# A minibinder against very short patch repair endonuclease

A tryptophan on a short helix stands out at this site on very short patch repair endonuclease, a DNA repair enzyme from Pseudomonadota. Other aromatic rings and several charged side chains surround it. Structures and effects were all computed, and none was confirmed by experiment.

Target sequence: MDVVSKEVRSRMMAGIRGSDTLPEMKVRRLLHRHGFRYRLHSRELPGRPDVVLPRYRVCIFIHGCFWHRHPGCRYTTTPSTREDFWRLKFEQNVKRDLRNRNELLQLGWRVIELWECGTRRPETDMHWLLETIPDCNQKFVAWPEFSHTTPS

Starting 90-residue binder: MTIEEAIEYIKKLQKENATISIEEFLELVKIGGNPLMIEFVEMHVEEQGVTSVELKPVEDYDDIVTLVFLDKDGKVKDKRKLGIYSIFYV

Here is the predicted structure of the unmutated complex.
Amino acid sequence: MDVVSKEVRSRMMAGIRGSDTLPEMKVRRLLHRHGFRYRLHSRELPGRPDVVLPRYRVCIFIHGCFWHRHPGCRYTTTPSTREDFWRLKFEQNVKRDLRNRNELLQLGWRVIELWECGTRRPETDMHWLLETIPDCNQKFVAWPEFSHTTPS
Amino acid sequence: MTIEEAIEYIKKLQKENATISIEEFLELVKIGGNPLMIEFVEMHVEEQGVTSVELKPVEDYDDIVTLVFLDKDGKVKDKRKLGIYSIFYV
Repeated sequence: MDVVSKEVRSRMMAGIRGSDTLPEMKVRRLLHRHGFRYRLHSRELPGRPDVVLPRYRVCIFIHGCFWHRHPGCRYTTTPSTREDFWRLKFEQNVKRDLRNRNELLQLGWRVIELWECGTRRPETDMHWLLETIPDCNQKFVAWPEFSHTTPS
Repeated sequence: MTIEEAIEYIKKLQKENATISIEEFLELVKIGGNPLMIEFVEMHVEEQGVTSVELKPVEDYDDIVTLVFLDKDGKVKDKRKLGIYSIFYV
């Protein structure tokens, strides 16, 4: 117990938060380093977006690929046990994500959906965010996107 | 234990290729309260007789873990790569 706690506390000596490998931490650090101001974990907005930039009316969702079912992604595997049960659960998540997106758009927010797998790429692959956030003409973007393939 | 502490613990376990009891793993999962992950783990216990899980690293990424679910005889019942984030968050 104390040993685990001491290891976590020592992360203060290792860097900013010590968890820069977390998807949302990578995004937050990129935005912070480039002068963007944001709020975290809004409870007032549909779907409780992970990052909110009110100045630009932008909401950012950071989606784990497995639970949110990133199309074409190698990490969006389907359990072989209880397949019908999990298919229903996954469909409910996808429908909820779509409902939250549409509600935000109707409220005048812009929506960015970042898939977890994209945050594992080099940080420069996310630099499009720096131009997209100030560009009020883009209402919705999801990244990365893969070509649809016919399942075997 | 906080979610951040649990994440770092899982990162440590995967670096060591550690095998832990399914009960200990489920306790870690419950820290995040992700009901889908809890149900997923419980189904491995109830339907496949899983008693332990081995955590293994994924090449070049410290925020993805390979979970190898094992029964009492050490037989692999399921093997999955997950973002550690997905263990704790929907």

Each step made one binder mutation in the best design so far and was compared with that design.

## Step 1: K81N

Binder K81, on the fourth strand, lay against target Y75, near the like charge of R74. With asparagine there, the predicted effect was negative. N81 only grazed target T77, so keeping a long side chain against Y75 may have mattered more than relieving the repulsion.

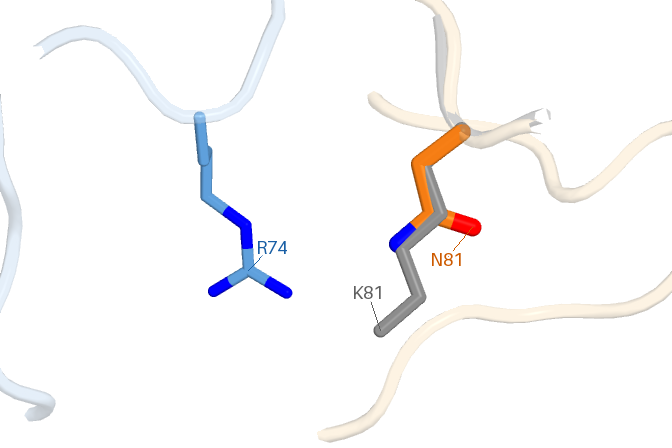
K81N near target R74, with the old side chain in gray, the new one in orange and target residues in blue. In every panel, a dashed line is a polar contact in that particular model; a bond that most other predictions lack is treated as absent in the text.

## Step 2: I7F

In the binder's first helix, I7 touched target L22. Phenylalanine left predicted binding about the same. Its ring spread across target T21, L22 and P23, but contacts made by binder I64, R80 and K81 were lost, perhaps cancelling the gain.

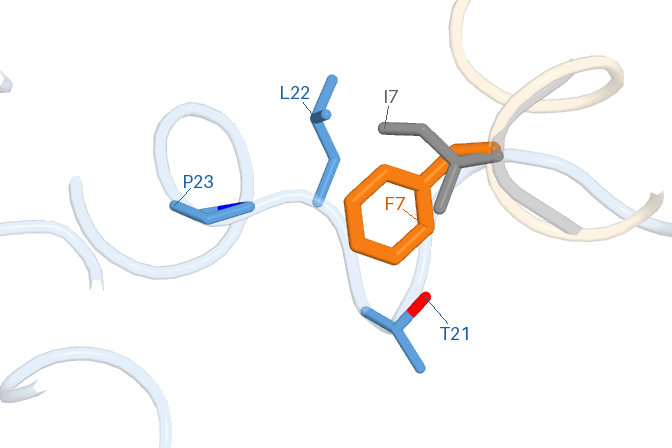
I7F with target T21, L22 and P23.

## Step 3: G83R

Binder G83, on the fourth strand, just brushed target E116 and R120. The arginine variant was expected to be a far weaker binder. It could not be placed reliably on the target; possibly a long, positive side chain had no room beside R120.

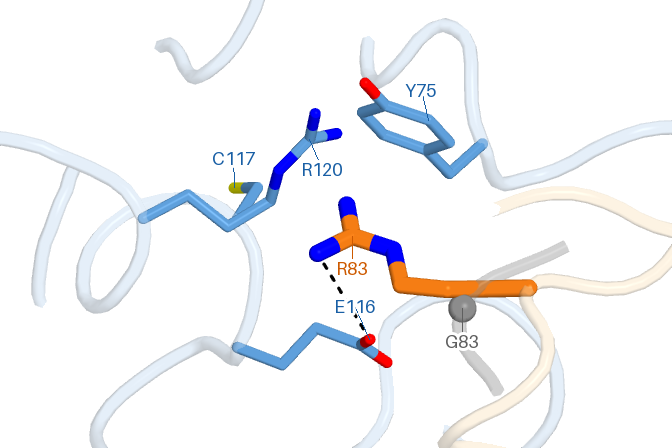
G83R with target Y75, E116, C117 and R120.

## Step 4: L82D

On the same strand, binder L82 rested against target F66. Aspartate had a strongly negative predicted effect. The modelled complex became uncertain, plausibly because a carboxylate would have to shed water to sit against an aromatic ring.

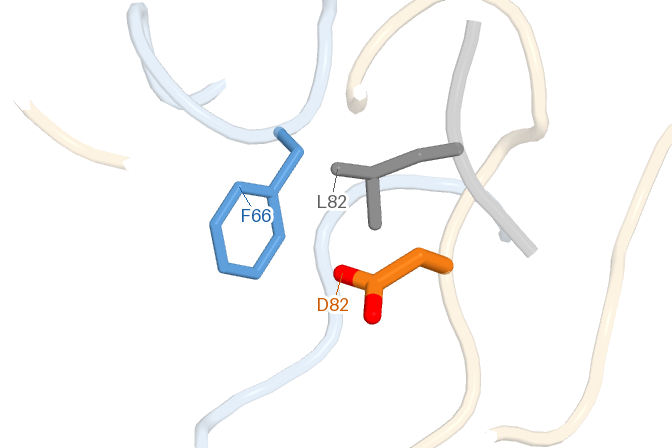
L82D with target F66.

## Step 5: Y85I

Y85, in the binder's fourth helix, contacted target P23 and G64. Isoleucine made little difference to predicted binding. The binder settled differently, with I85 against target P23 and E116, which suggested that the aromatic ring was dispensable.

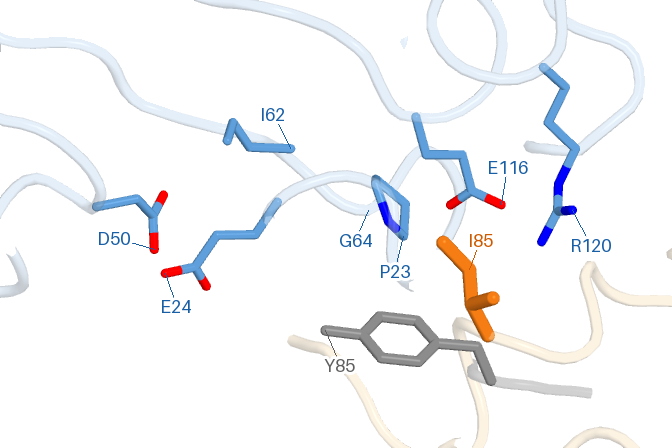
Y85I among target residues including P23, G64 and E116.

## Step 6: S86L

Binder S86, also in the fourth helix, hydrogen-bonded through its backbone to target W67. For leucine, the predicted effect was negative and large. No dependable arrangement emerged. A branched, nonpolar side chain may have been a poor match for the target's backbone groups here.

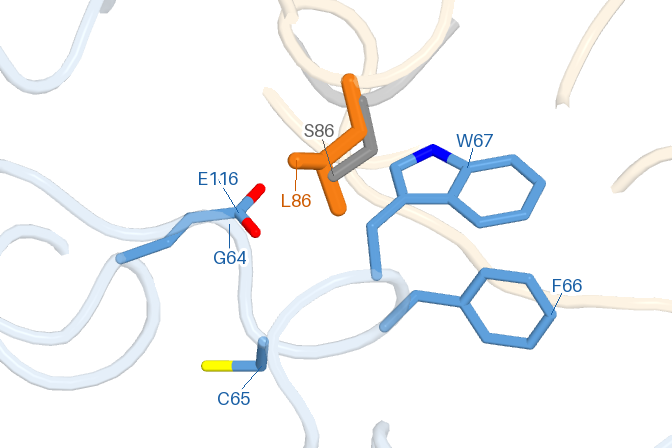
S86L laid onto the earlier pose, with target G64, C65, F66, W67 and E116.

## Step 7: L36T

In the binder's third helix, L36 bridged target W67 and W86. Threonine was expected to give a weaker binder. T36 reached only W67, the binder moved, and its E39 left target F85 and W86. The shorter side chain probably could not span both tryptophans.

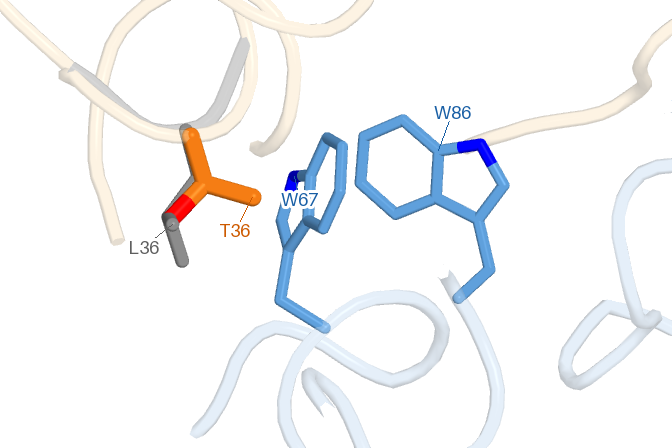
L36T with target W67 and W86.

## Step 8: E39N

A turn further along, binder E39 leaned on target F85 and W86 and formed a salt bridge with K89. The predicted effect of asparagine was negative. N39 kept only the W86 contact, so the lost reach or charge may have been costly in this design.

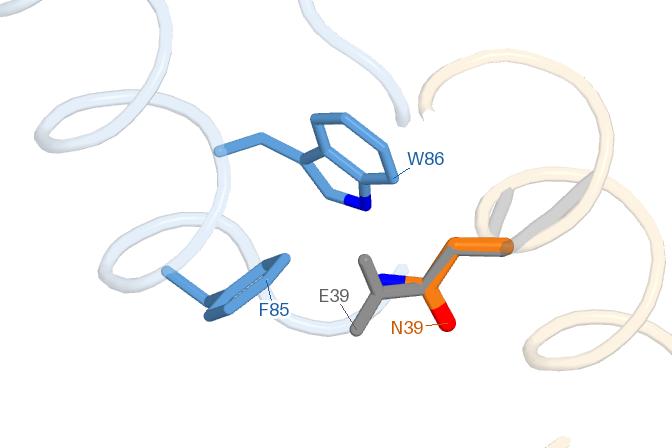
E39N with target F85 and W86.

## Step 9: F40L

Binder F40, in the third helix, sat against target P79 and W86. Leucine had a large positive predicted effect, and this variant became the best design so far. L40 kept the same partners, while binder R80 gained contact with target F66 and binder E39 lost its salt bridge. A smaller hydrophobic side chain may have fitted more comfortably, though the contacts alone did not explain so large a gain.

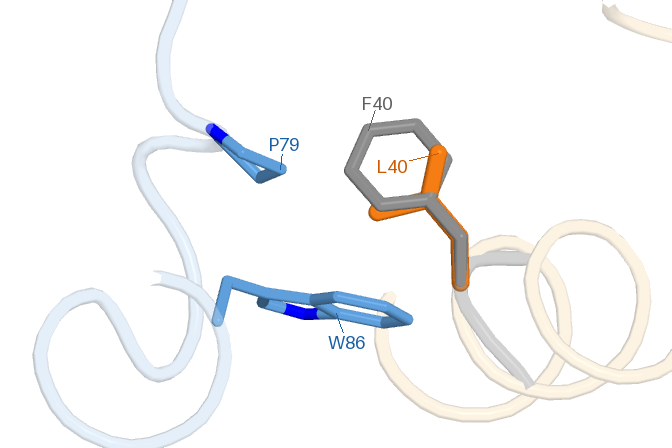
F40L with target P79 and W86.

## Step 10: K81N

With F40L in place, binder K81 still lay by target R74 and Y75, and also hydrogen-bonded to the backbone of target S152. Asparagine was again expected to make a weaker binder. N81 held on to Y75 but lost the hydrogen bond, and the binder repositioned. Contact with Y75 alone was apparently not enough; both results suggested that lysine's reach was useful.

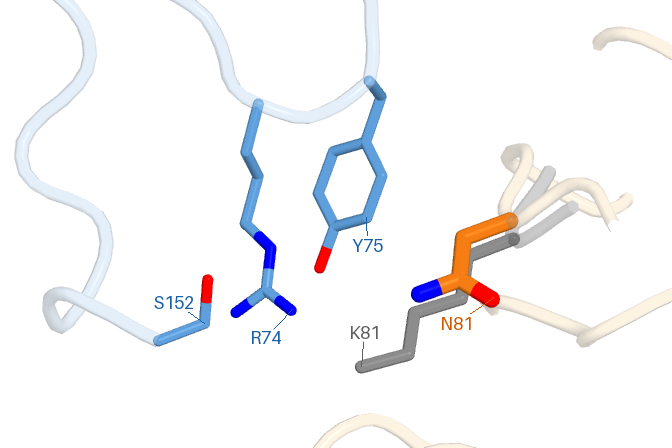
K81N with target R74, Y75 and S152.

## Step 11: T2H

Near the binder's N-terminus, T2 touched target M12. With histidine, the predicted effect was neutral. H2 found no consistent partner, suggesting that this end of the chain contributed little.

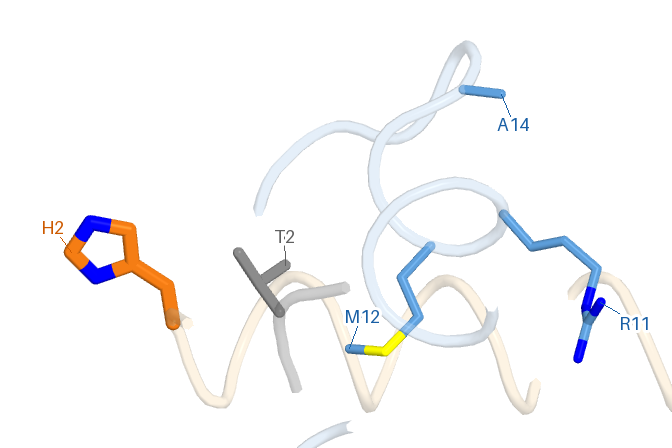
T2H with target R11, M12 and A14.

## Step 12: S86E

Binder S86 now hydrogen-bonded to target E116, besides its backbone bond to W67. The glutamate variant was expected to be a stronger binder and became the best design so far.

E86 kept the backbone bond, nestled against target G64, F66 and W67, and hydrogen-bonded to the backbone of C65, F66 and W67. The binder also shifted, bringing its E59 into a salt bridge with target R74. Backbone NH groups at the start of a helix suit a carboxylate, which probably outweighed the nearby charge of E116. Leucine could not have made those side-chain bonds.

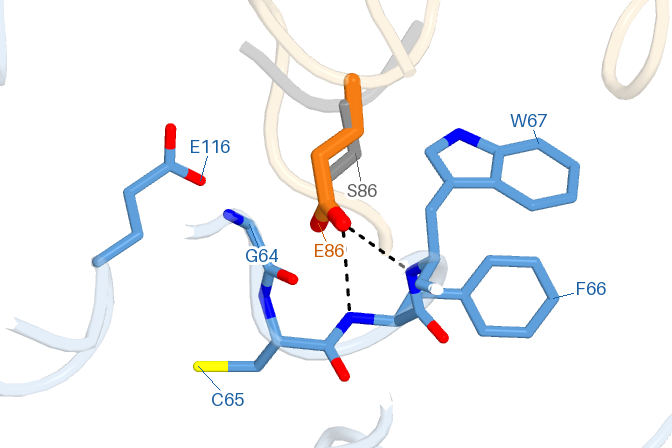
S86E with target G64, C65, F66, W67 and E116.

## Step 13: E39S

In the design carrying F40L and S86E, binder E39 touched target F85 and W86 but had no salt bridge. Serine left the prediction essentially unchanged. S39 only skimmed W86, while the binder's first helix gained contacts with target G18. Those gains may have compensated, or glutamate may have had less to lose than when asparagine replaced it.

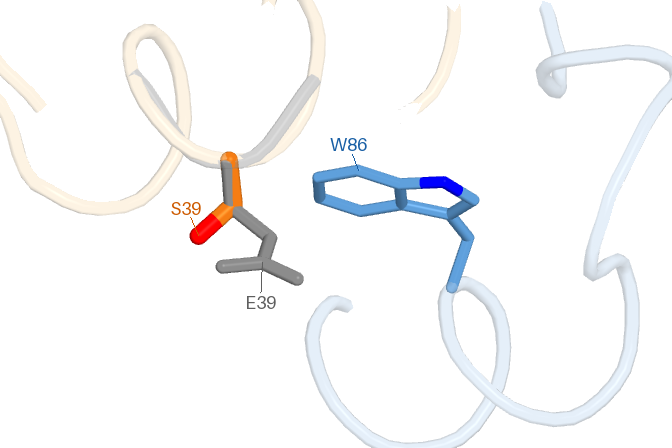
E39S with target W86.

## Step 14: L82M

Binder L82 still rested on target F66. Methionine was expected to bind about equally well. M82 kept F66 and also reached target W67. Taken with the aspartate result, this suggested that hydrophobic character mattered more than exact shape.

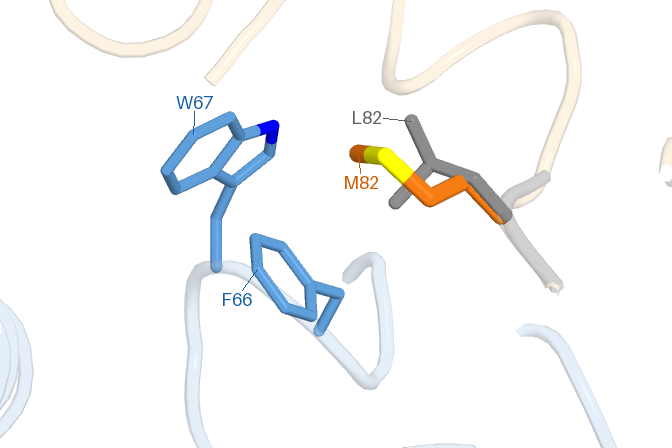
L82M with target F66 and W67.

## Step 15: Y89N

Y89, in the binder's closing loop, made only glancing contact with target W67. Asparagine gave a negative predicted effect. N89 touched W67 just as lightly, so the contacts offered no clear explanation.

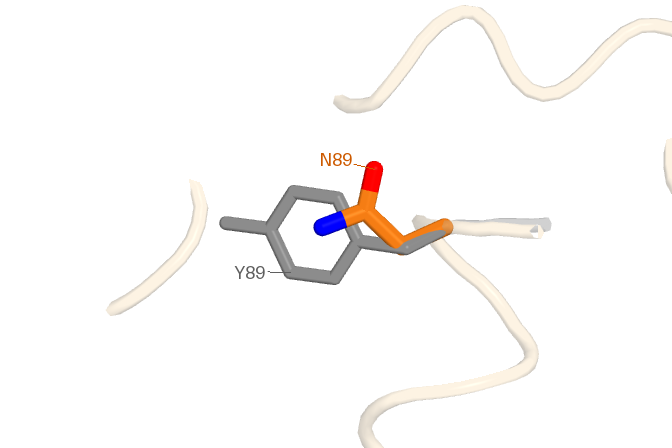
Y89N, with no target residue close enough to be drawn.

## Step 16: I64Y

On the binder's third strand, I64 contacted target Y75 and R120. With tyrosine, a much weaker binder was expected. Y64 kept both partners and even hydrogen-bonded to the backbone of target C117, while binder L36 lost touch with target K89. The ring may have been too bulky, although the contacts did not account for the size of the loss.

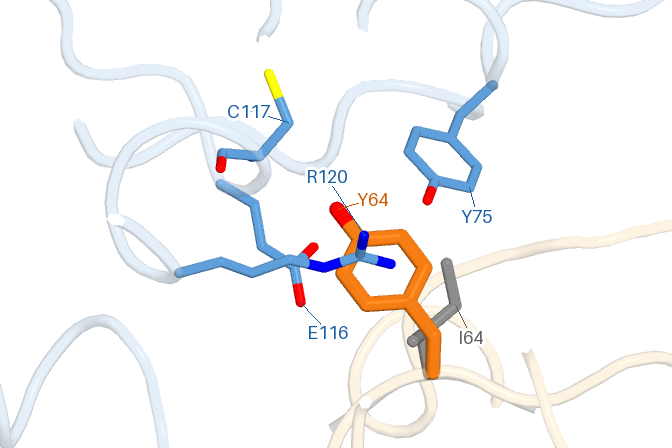
I64Y with target Y75, E116, C117 and R120.

## Step 17: Y85D

Binder Y85 by now lay against target L22. The predicted effect of aspartate was negative. D85 gave up that contact and sat near target E116, and the salt bridge from binder E59 to target R74 disappeared. Since isoleucine had been tolerated, charge repulsion and lost hydrophobic contact were likelier causes than removal of the ring.

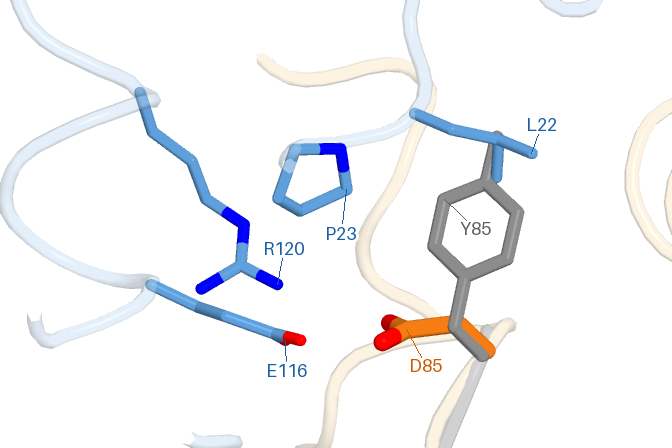
Y85D with target L22, P23, E116 and R120.

## The final design

The best design overall carried F40L and S86E. It was expected to be a far stronger binder than the starting design, and its interface was modelled with confidence.

Final sequence: MTIEEAIEYIKKLQKENATISIEEFLELVKIGGNPLMIELVEMHVEEQGVTSVELKPVEDYDDIVTLVFLDKDGKVKDKRKLGIYEIFYV

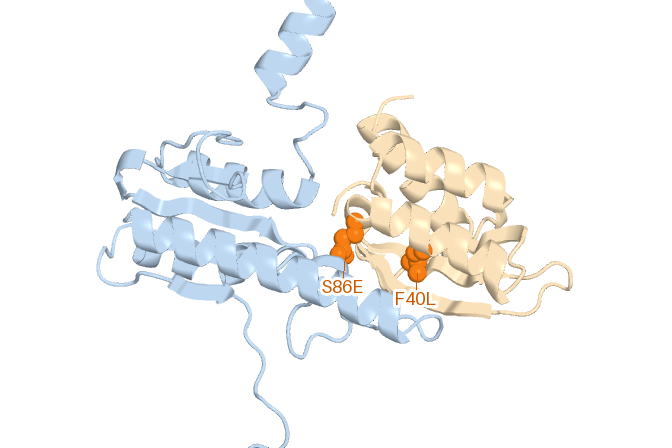
The final complex, with the target in pale blue, the binder in pale orange and the side chains changed by F40L and S86E as orange spheres.

## What this target wants from a binder

The predictions favored medium-sized hydrophobic side chains against the target's aromatic surface. Binder L36 spanned target W67 and W86, and leucine was much preferred to phenylalanine at binder position 40, beside target P79 and W86. Leucine or methionine at binder position 82 covered target F66, while binder I64 suited target Y75 and R120. Binder M37 and M43 added to the hydrophobic face but were never varied.

Among polar groups, the predictions favored glutamate at binder position 86, bonded to the target backbone from C65 to W67, and lysine over asparagine at binder position 81. Salt bridges joined binder E47, E59 and D63 to target R82, R74 and R120, respectively, though none of these binder residues was mutated.

In the binder, the predictions argued against aspartate at 82 or 85, leucine at 86, threonine at 36, asparagine at 89, and added bulk such as tyrosine at 64 or arginine at 83. Positions 2 and 7 tolerated the changes tried, and the effect at 39 varied with the substitution and the design. Extra contacts alone did not reliably improve predicted binding.